Researcher: The binder covers a mostly helical surface of a spore coat protein from Eubacteriales, where acidic and hydrophobic side chains lie beside a short loop.

The target sequence, possibly one domain of the protein, is: MEEKTMINDIIEDLKFSIKDYQNAICECENIGLRQTLQQIRNNEESLQYDLIKIANLKRYSNPSPKAEIKDIDNLRKQIQ

The starting minibinder, 81 residues long, is: SMTDEEKKEKIRELLEELKEILEELKKKPGAKTKYKGLIRITAGIIKAAEKRQETESPQEVLEMLEEGVRIIKKEVKKRKQ

This is the structural model for those sequences.
Amino acid sequence: MEEKTMINDIIEDLKFSIKDYQNAICECENIGLRQTLQQIRNNEESLQYDLIKIANLKRYSNPSPKAEIKDIDNLRKQIQ
Amino acid sequence: SMTDEEKKEKIRELLEELKEILEELKKKPGAKTKYKGLIRITAGIIKAAEKRQETESPQEVLEMLEEGVRIIKKEVKKRKQ
Repeated sequence: MEEKTMINDIIEDLKFSIKDYQNAICECENIGLRQTLQQIRNNEESLQYDLIKIANLKRYSNPSPKAEIKDIDNLRKQIQ
Repeated sequence: SMTDEEKKEKIRELLEELKEILEELKKKPGAKTKYKGLIRITAGIIKAAEKRQETESPQEVLEMLEEGVRIIKKEVKKRKQ
């Protein structure tokens, strides 16, 4: 329960973050900045999708919380 | 018009301003929620500008940073309301 809530919170946070990037992208006149933000948005979208897949597997498998926390930490480090 | 040296000095000033904003955002209540996306955007702009200084003219980097700072300040102001 606590782990499932944590994964869903991260998925929701990334949804809002992706929307923030898109708002900024739409205001960018500078092509270099615009492309930079697009790349970051794409990376965050890919992370969110990976977490959605993990959340779906938890509904069908119920893996140990310890292993799942490690997977989340690894994904977080990739976007930092 | 500015010389390349003046542009490079302005770039340093804007990067330092973004880094100060980044550190302020990280200290705010809501840094892990409300401000998380803005923190990531600010850090991404800093990293991209530092990398582009290696390959692009001072004018190009300066224009990127001037717009980046304006966008970040606008977004910070919106979230205070």

Modeller: The binder faces that surface with its second and third helices. All structures and outcomes here are computed predictions, plausible but unconfirmed by measurement. Each mutant is compared with its parent, the best binder up to that point.

Researcher: Should p.Arg40Lys with p.Arg79Val be considered a downgrade from the start?

Modeller: Yes, a predicted downgrade. In the parent, Arg40 on helix 2 forms a salt bridge with target Glu44, as Arg79 on helix 3 does with target Asp20. The mutant cannot be placed reliably on the target. Losing a positive charge near this acidic surface may hurt, but neither change is isolated.

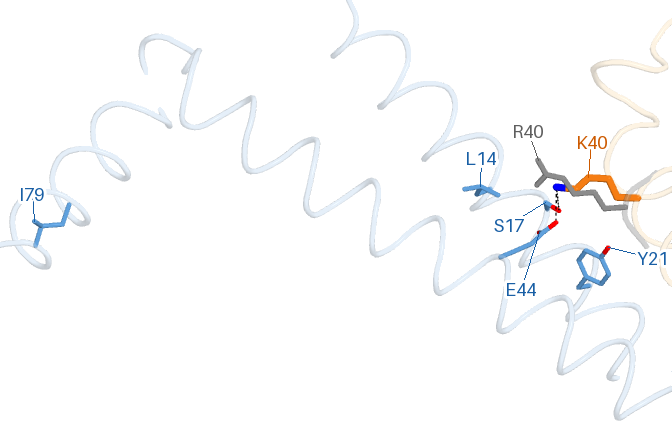
The binder's p.Arg40Lys, old side chain gray and new orange, with target residues including Tyr21 and Glu44 in blue. In every panel, a dashed line is a polar contact in that particular model; the discussion ignores those that don't recur across predictions.

Researcher: What happens to affinity with p.Glu63Tyr?

Modeller: Predicted affinity falls. The binder's Glu63, on helix 3, only grazes target Asn30, and with tyrosine there is no dependable bound arrangement. So faint a contact does not explain the loss.

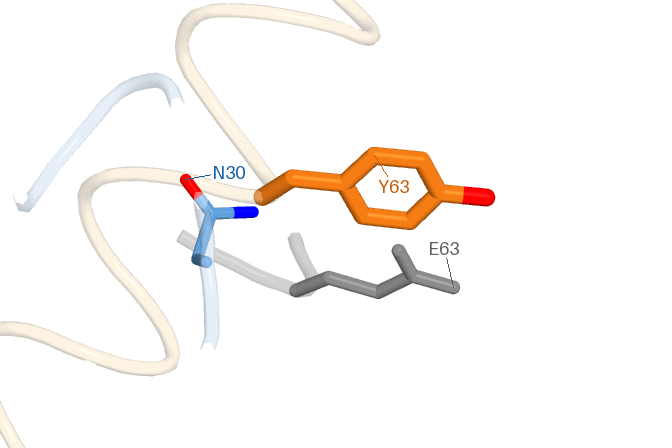
The binder's p.Glu63Tyr with target Asn30.

Researcher: What's the verdict on p.Glu67Asp with p.Arg79Lys?

Modeller: Favorable: much stronger predicted binding, and this becomes the parent. On helix 3, Asp67 keeps glutamate's hydrogen bonds to the backbone of target Glu29 and Asn30, while Lys79 lacks arginine's bridge to target Asp20. Binder Arg40, Ile41 and Arg70 gain contacts with target Asp13, Ala24 and Glu27 respectively. The shorter acid may draw the loop closer, though this pair alone cannot assign credit.

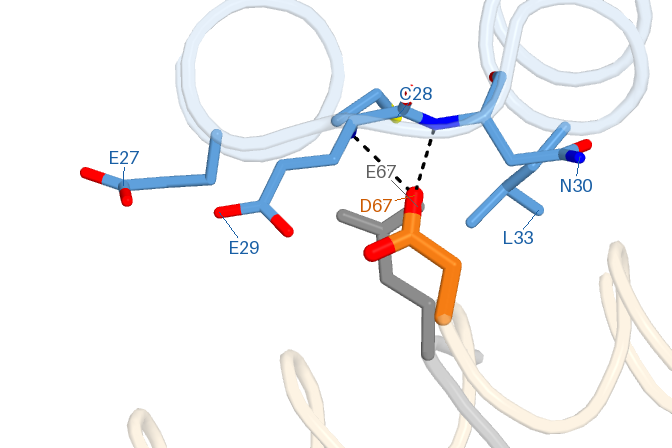
The binder's p.Glu67Asp with target Cys28, Glu29, Asn30 and Leu33.

Researcher: Is p.Arg40Asn a step down from that parent?

Modeller: No, essentially a lateral move in the predictions. Asn40 keeps the backbone hydrogen bond to target Tyr21 but gives up arginine's links to target Asp13 and Ser17. Those appear dispensable, perhaps because water competes for such polar contacts.

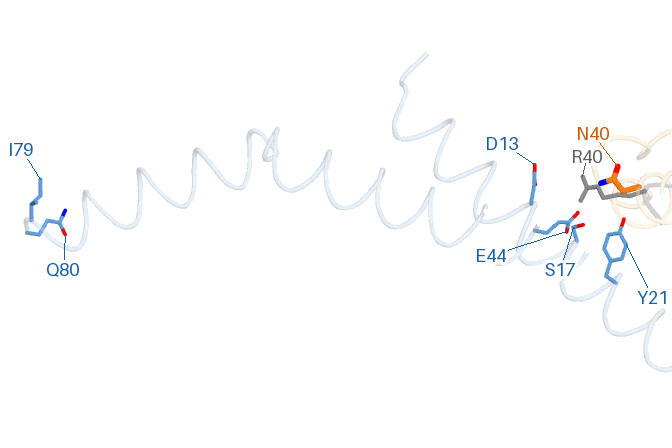
The binder's p.Arg40Asn with target Asp13, Ser17 and Tyr21.

Researcher: How does affinity respond to p.Gly37Tyr with p.Ile41Trp?

Modeller: It is predicted to fall sharply. On helix 2, Tyr37 rests against target Asp20, which glycine hardly reaches. However, Trp41 retains only Ala24 from isoleucine's target patch of Asp20, Tyr21 and Ala24. The large rings may spoil a close fit, and either could be responsible.

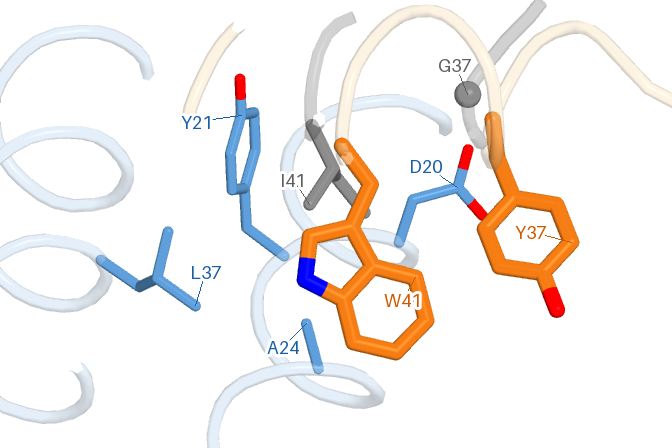
The binder's p.Ile41Trp and p.Gly37Tyr with target Asp20, Tyr21, Ala24 and Leu37.

Researcher: What's the binding verdict on p.Ile45Ala with p.Lys74Leu?

Modeller: Unfavorable: far weaker modelled binding. Ala45, on helix 2, loses isoleucine's hydrophobic contact with target Leu33. Leu74, on helix 3, lies against target Glu27 but cannot form lysine's salt bridge. Nonpolar packing and charge pairing disappear together, so their costs cannot be separated.

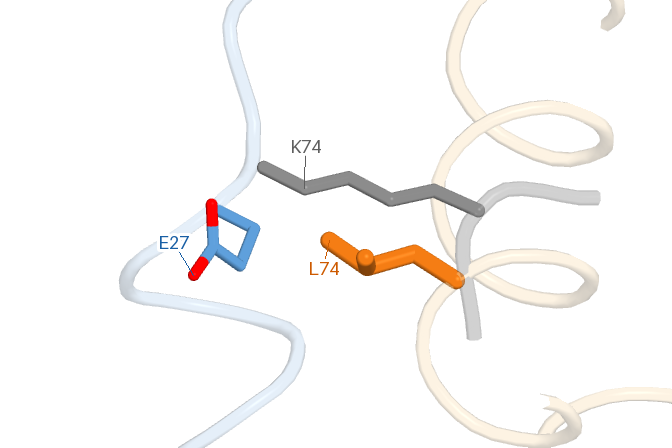
The binder's p.Lys74Leu with target Glu27.

Researcher: Does p.Ile71Val count as a downgrade?

Modeller: No, a predicted upgrade, and it is carried forward. On helix 3, Ile71 sits against target Glu27 and Cys28, whereas Val71 meets target Ala24 and Glu27. Binder Lys74 adds packing against that glutamate, and Arg40 switches its bridge from target Asp13 to Glu44. A branched side chain one carbon smaller may let the helices settle together better.

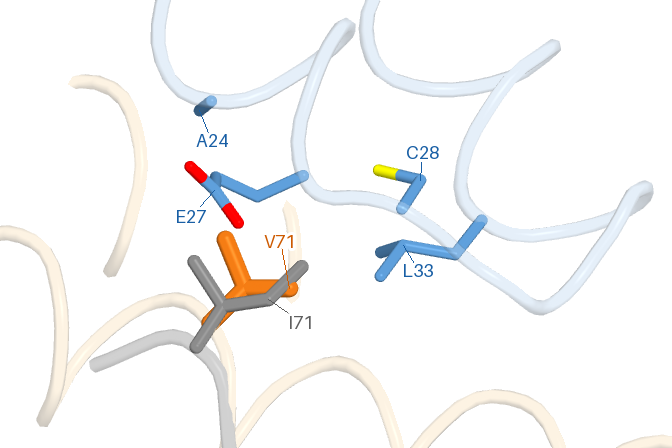
The binder's p.Ile71Val with target Ala24, Glu27 and Cys28.

Researcher: What does p.Arg40Lys alone do to affinity?

Modeller: Computed affinity holds steady. Lys40 preserves the bridge to target Glu44 and trades contacts with target Ser17, Ile79 and Gln80 for packing against Tyr21. This casts suspicion on p.Arg79Val in the earlier pair, although the parent differs.

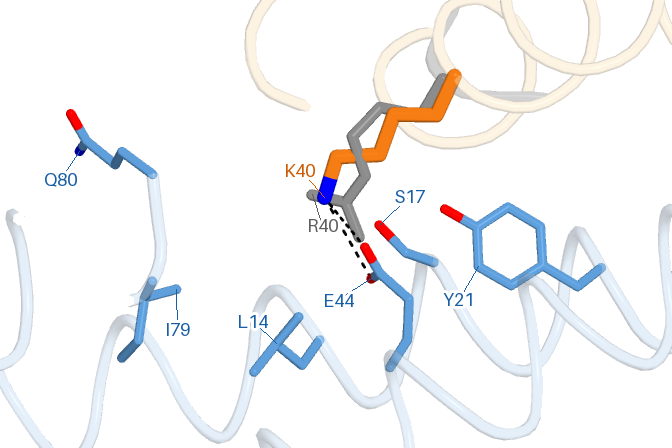
The binder's p.Arg40Lys with target Ser17, Tyr21, Glu44 and Gln80.

Researcher: And the verdict on p.Met64Phe?

Modeller: Indifferent: no real difference in expected binding. Met64, on helix 3, contacts target Leu33 and Thr36, and phenylalanine keeps both while adding target Gly32. Either hydrophobic side chain seems to cover this patch adequately, and methionine stays.

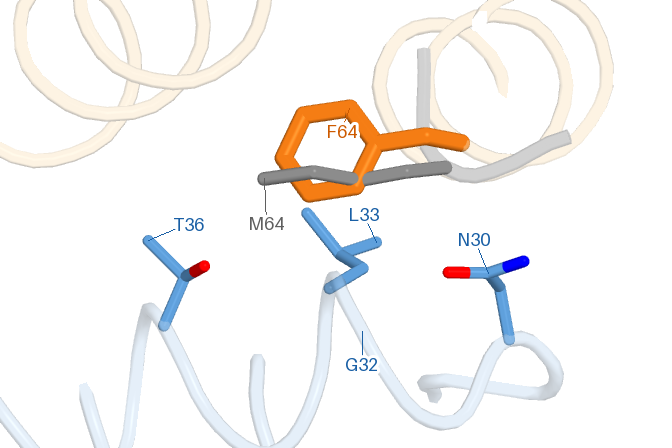
The binder's p.Met64Phe with target Gly32, Leu33 and Thr36.

Researcher: Would p.Ile41Tyr be a downgrade?

Modeller: Yes, a large one by prediction. Tyr41 keeps isoleucine's contacts with target Asp20 and Tyr21 and also reaches target Ala24 and Leu37. Touching more need not mean fitting better: the ring may crowd the site or bury its hydroxyl unfavorably. Crowding would also fit the mutant containing Trp41.

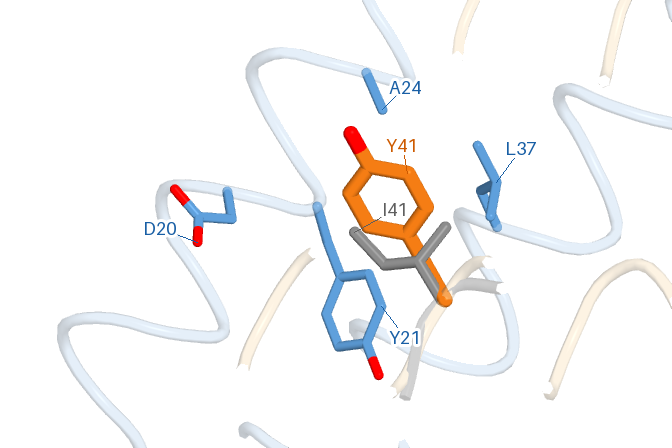
The binder's p.Ile41Tyr with target Asp20, Tyr21, Ala24 and Leu37.

Researcher: Where does affinity go with p.Asp67Glu?

Modeller: Predicted affinity drops steeply. Both acids hydrogen-bond to the backbone of target Glu29 and Asn30, but with glutamate, binder Arg70 loses packing against that Glu29, and Arg40 loses target Ser17 and Gln80. This reversal isolates position 67, supporting aspartate's part in the earlier gain. Making the same bonds with a longer side chain may displace the rest of the binder.

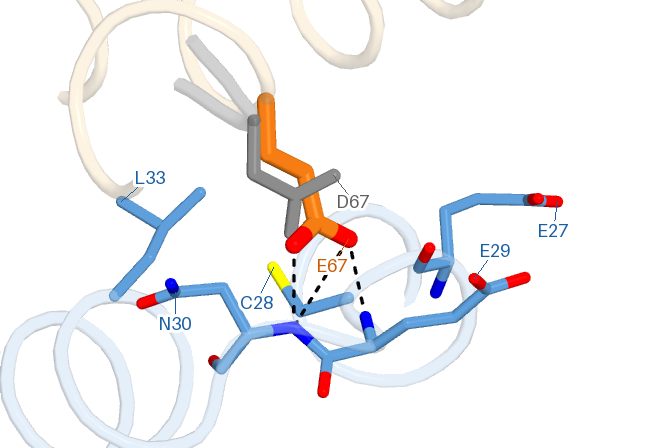
The binder's p.Asp67Glu with target Cys28, Glu29, Asn30 and Leu33.

Researcher: How is p.Lys36Gly judged for binding?

Modeller: Indifferent: predicted binding is about the same. Lys36, on helix 2, only brushes target Asp13 and Gln80, and glycine makes no lasting contact. There seems to be little here to lose in this parent.

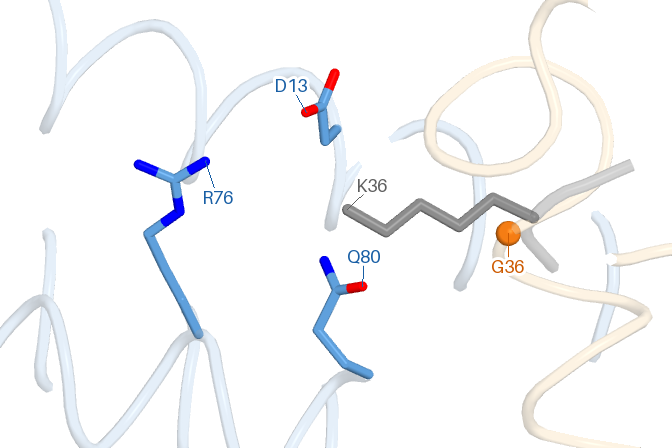
The binder's p.Lys36Gly with target Asp13, Arg76 and Gln80.

Researcher: Should p.Glu63Trp be considered a step down?

Modeller: No, it is modelled as a sideways move. Trp63, like glutamate, merely skims target Asn30. Since this larger ring is tolerated, bulk alone does not explain tyrosine's result in an earlier parent.

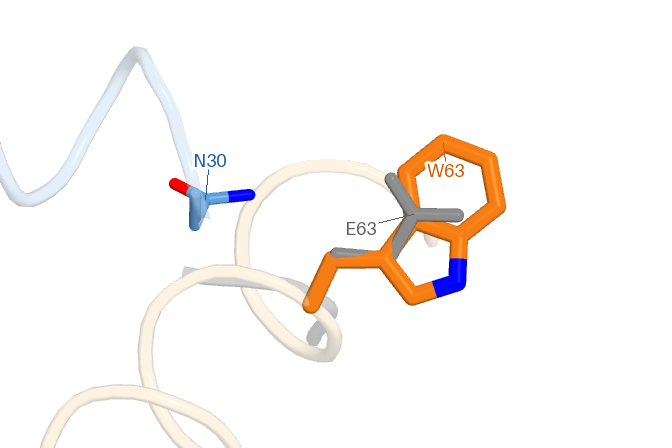
The binder's p.Glu63Trp with target Asn30.

Researcher: What happens to affinity when p.Gly44Asn is introduced?

Modeller: Predicted affinity rises, making this the parent. Gly44, on helix 2, scarcely reaches target Ile40. Asparagine packs against it and hydrogen-bonds to target Tyr21. A modest polar side chain probably fills unused space while giving the tyrosine a partner.

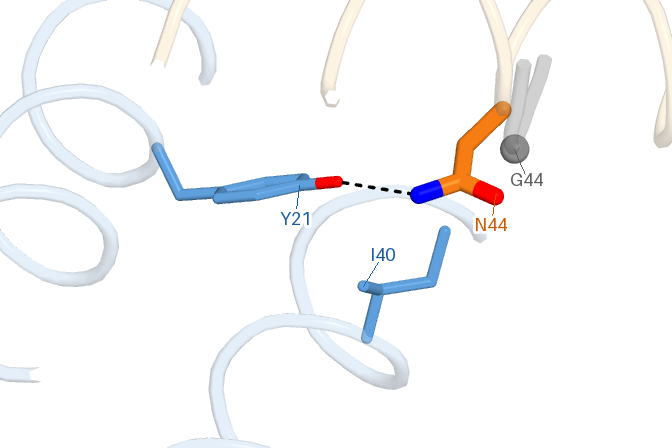
The binder's p.Gly44Asn with target Tyr21 and Ile40.

Researcher: What's the verdict on p.Arg70His?

Modeller: Indifferent: computed binding hardly moves. Arg70, on helix 3, bridges to target Glu29 and hydrogen-bonds to the backbone of target Glu27, while histidine holds no stable contact. The lost contacts would suggest a penalty, so they may be worth less than they look.

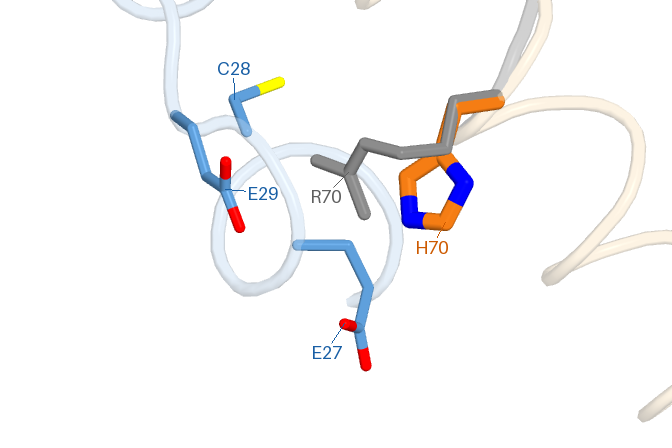
The binder's p.Arg70His with target Glu27, Cys28 and Glu29.

Researcher: Is p.Lys74Arg a downgrade from the parent?

Modeller: No, the prediction is essentially level. Lysine and arginine both lie against target Glu27 and form a salt bridge with it, so either positive group appears to serve.

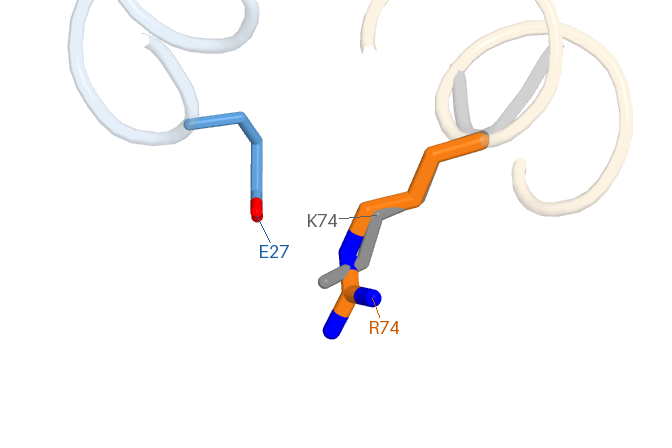
The binder's p.Lys74Arg with target Glu27.

Researcher: How does affinity fare with p.Leu38Arg?

Modeller: It is expected to fall. Leu38, on helix 2, has only marginal contact with target Asp20, and arginine finds no consistent partner. Elsewhere, binder Arg40 loses its bridge to target Glu44, and binder Glu75 its packing against target Asn23 and Ala24. The effect looks indirect, with leucine perhaps helping to position the binder's helices.

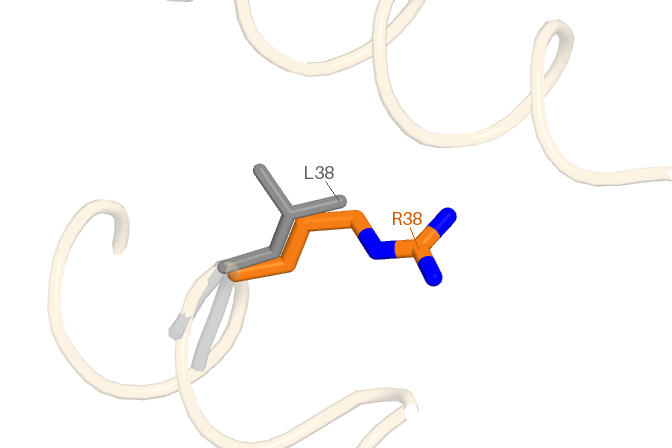
The binder's p.Leu38Arg, with no target residue near enough to draw.

Researcher: What's the binding verdict on p.Glu75Leu?

Modeller: Indifferent: no real shift is predicted. On helix 3, Leu75 removes a negative charge near target Glu27 and keeps contact with target Ala24, but loses Asn23. The parent's bridge from Lys79 to target Asp20 also goes. Relief of repulsion may be offset by those losses.

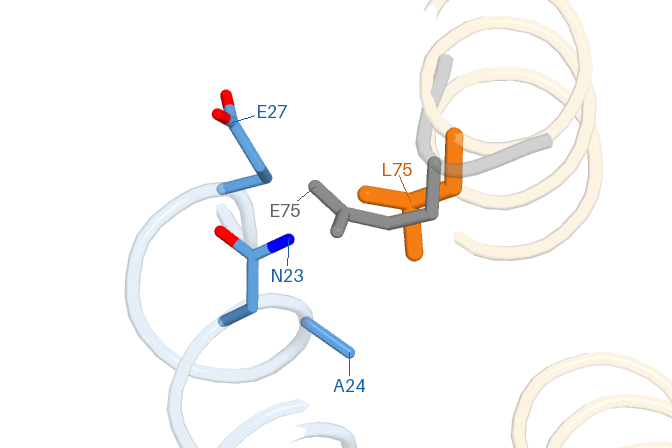
The binder's p.Glu75Leu with target Asn23, Ala24 and Glu27.

Researcher: Does p.Lys36Arg with p.Gly68Lys amount to a downgrade?

Modeller: Yes, a severe predicted downgrade. In this parent, Lys36 bridges to target Asp13, and Gly68, on helix 3, just reaches target Leu33. The mutant has no trustworthy placement. A long, charged side chain near that leucine seems likelier to disrupt the fit than swapping one basic residue for another, but neither change is isolated.

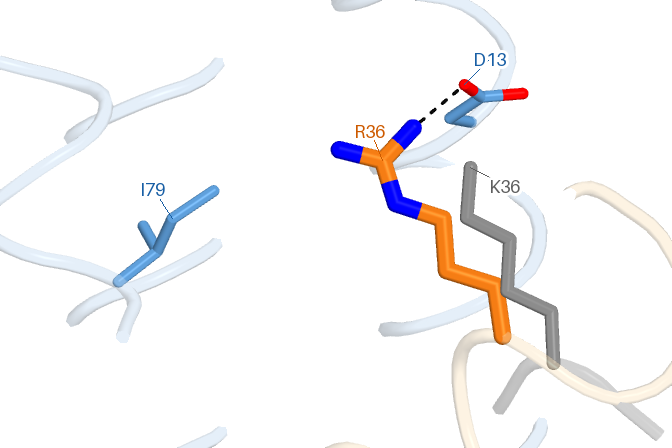
The binder's p.Lys36Arg with target Asp13 and Ile79.

Researcher: Which design ranks best overall?

Modeller: The one carrying p.Gly44Asn, p.Glu67Asp, p.Ile71Val and p.Arg79Lys. It is predicted to bind far better than the start, with a confidently modelled interface.

Its sequence is: SMTDEEKKEKIRELLEELKEILEELKKKPGAKTKYKGLIRITANIIKAAEKRQETESPQEVLEMLEDGVRVIKKEVKKKKQ

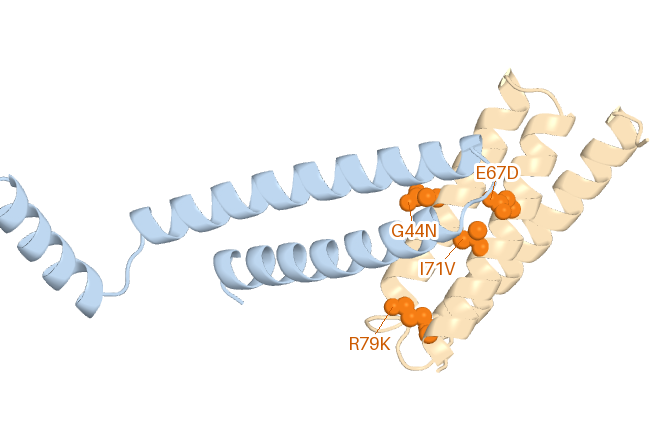
The whole final complex, target pale blue and binder pale orange, with side chains that differ from the start as orange spheres.

Researcher: So what does this target want from a binder?

Modeller: The predictions favor compact side chains at the center of the interface. The clearest preference is for aspartate over glutamate at binder position 67, bonding to the backbone of target Glu29 and Asn30. They also favor valine at 71, against target Ala24, Glu27 and Cys28, and asparagine at 44, beside target Tyr21 and Ile40. At 41, isoleucine suits target Asp20 and Tyr21 much better than tyrosine does.

Binder Ile45 and either methionine or phenylalanine at 64 give target Leu33 a hydrophobic cover, while lysine or arginine at 74 pairs with target Glu27. The case for keeping Ile45 and that positive charge rests on a combined change. Other salt bridges look more negotiable, since binder positions 36, 40 and 70 each tolerate a replacement without a full positive charge.

The predictions argue against aromatic rings at binder position 41, a longer acid at 67 and arginine in place of Leu38. Less certainly, they also disfavor tyrosine at 63, lysine at 68 and valine at 79.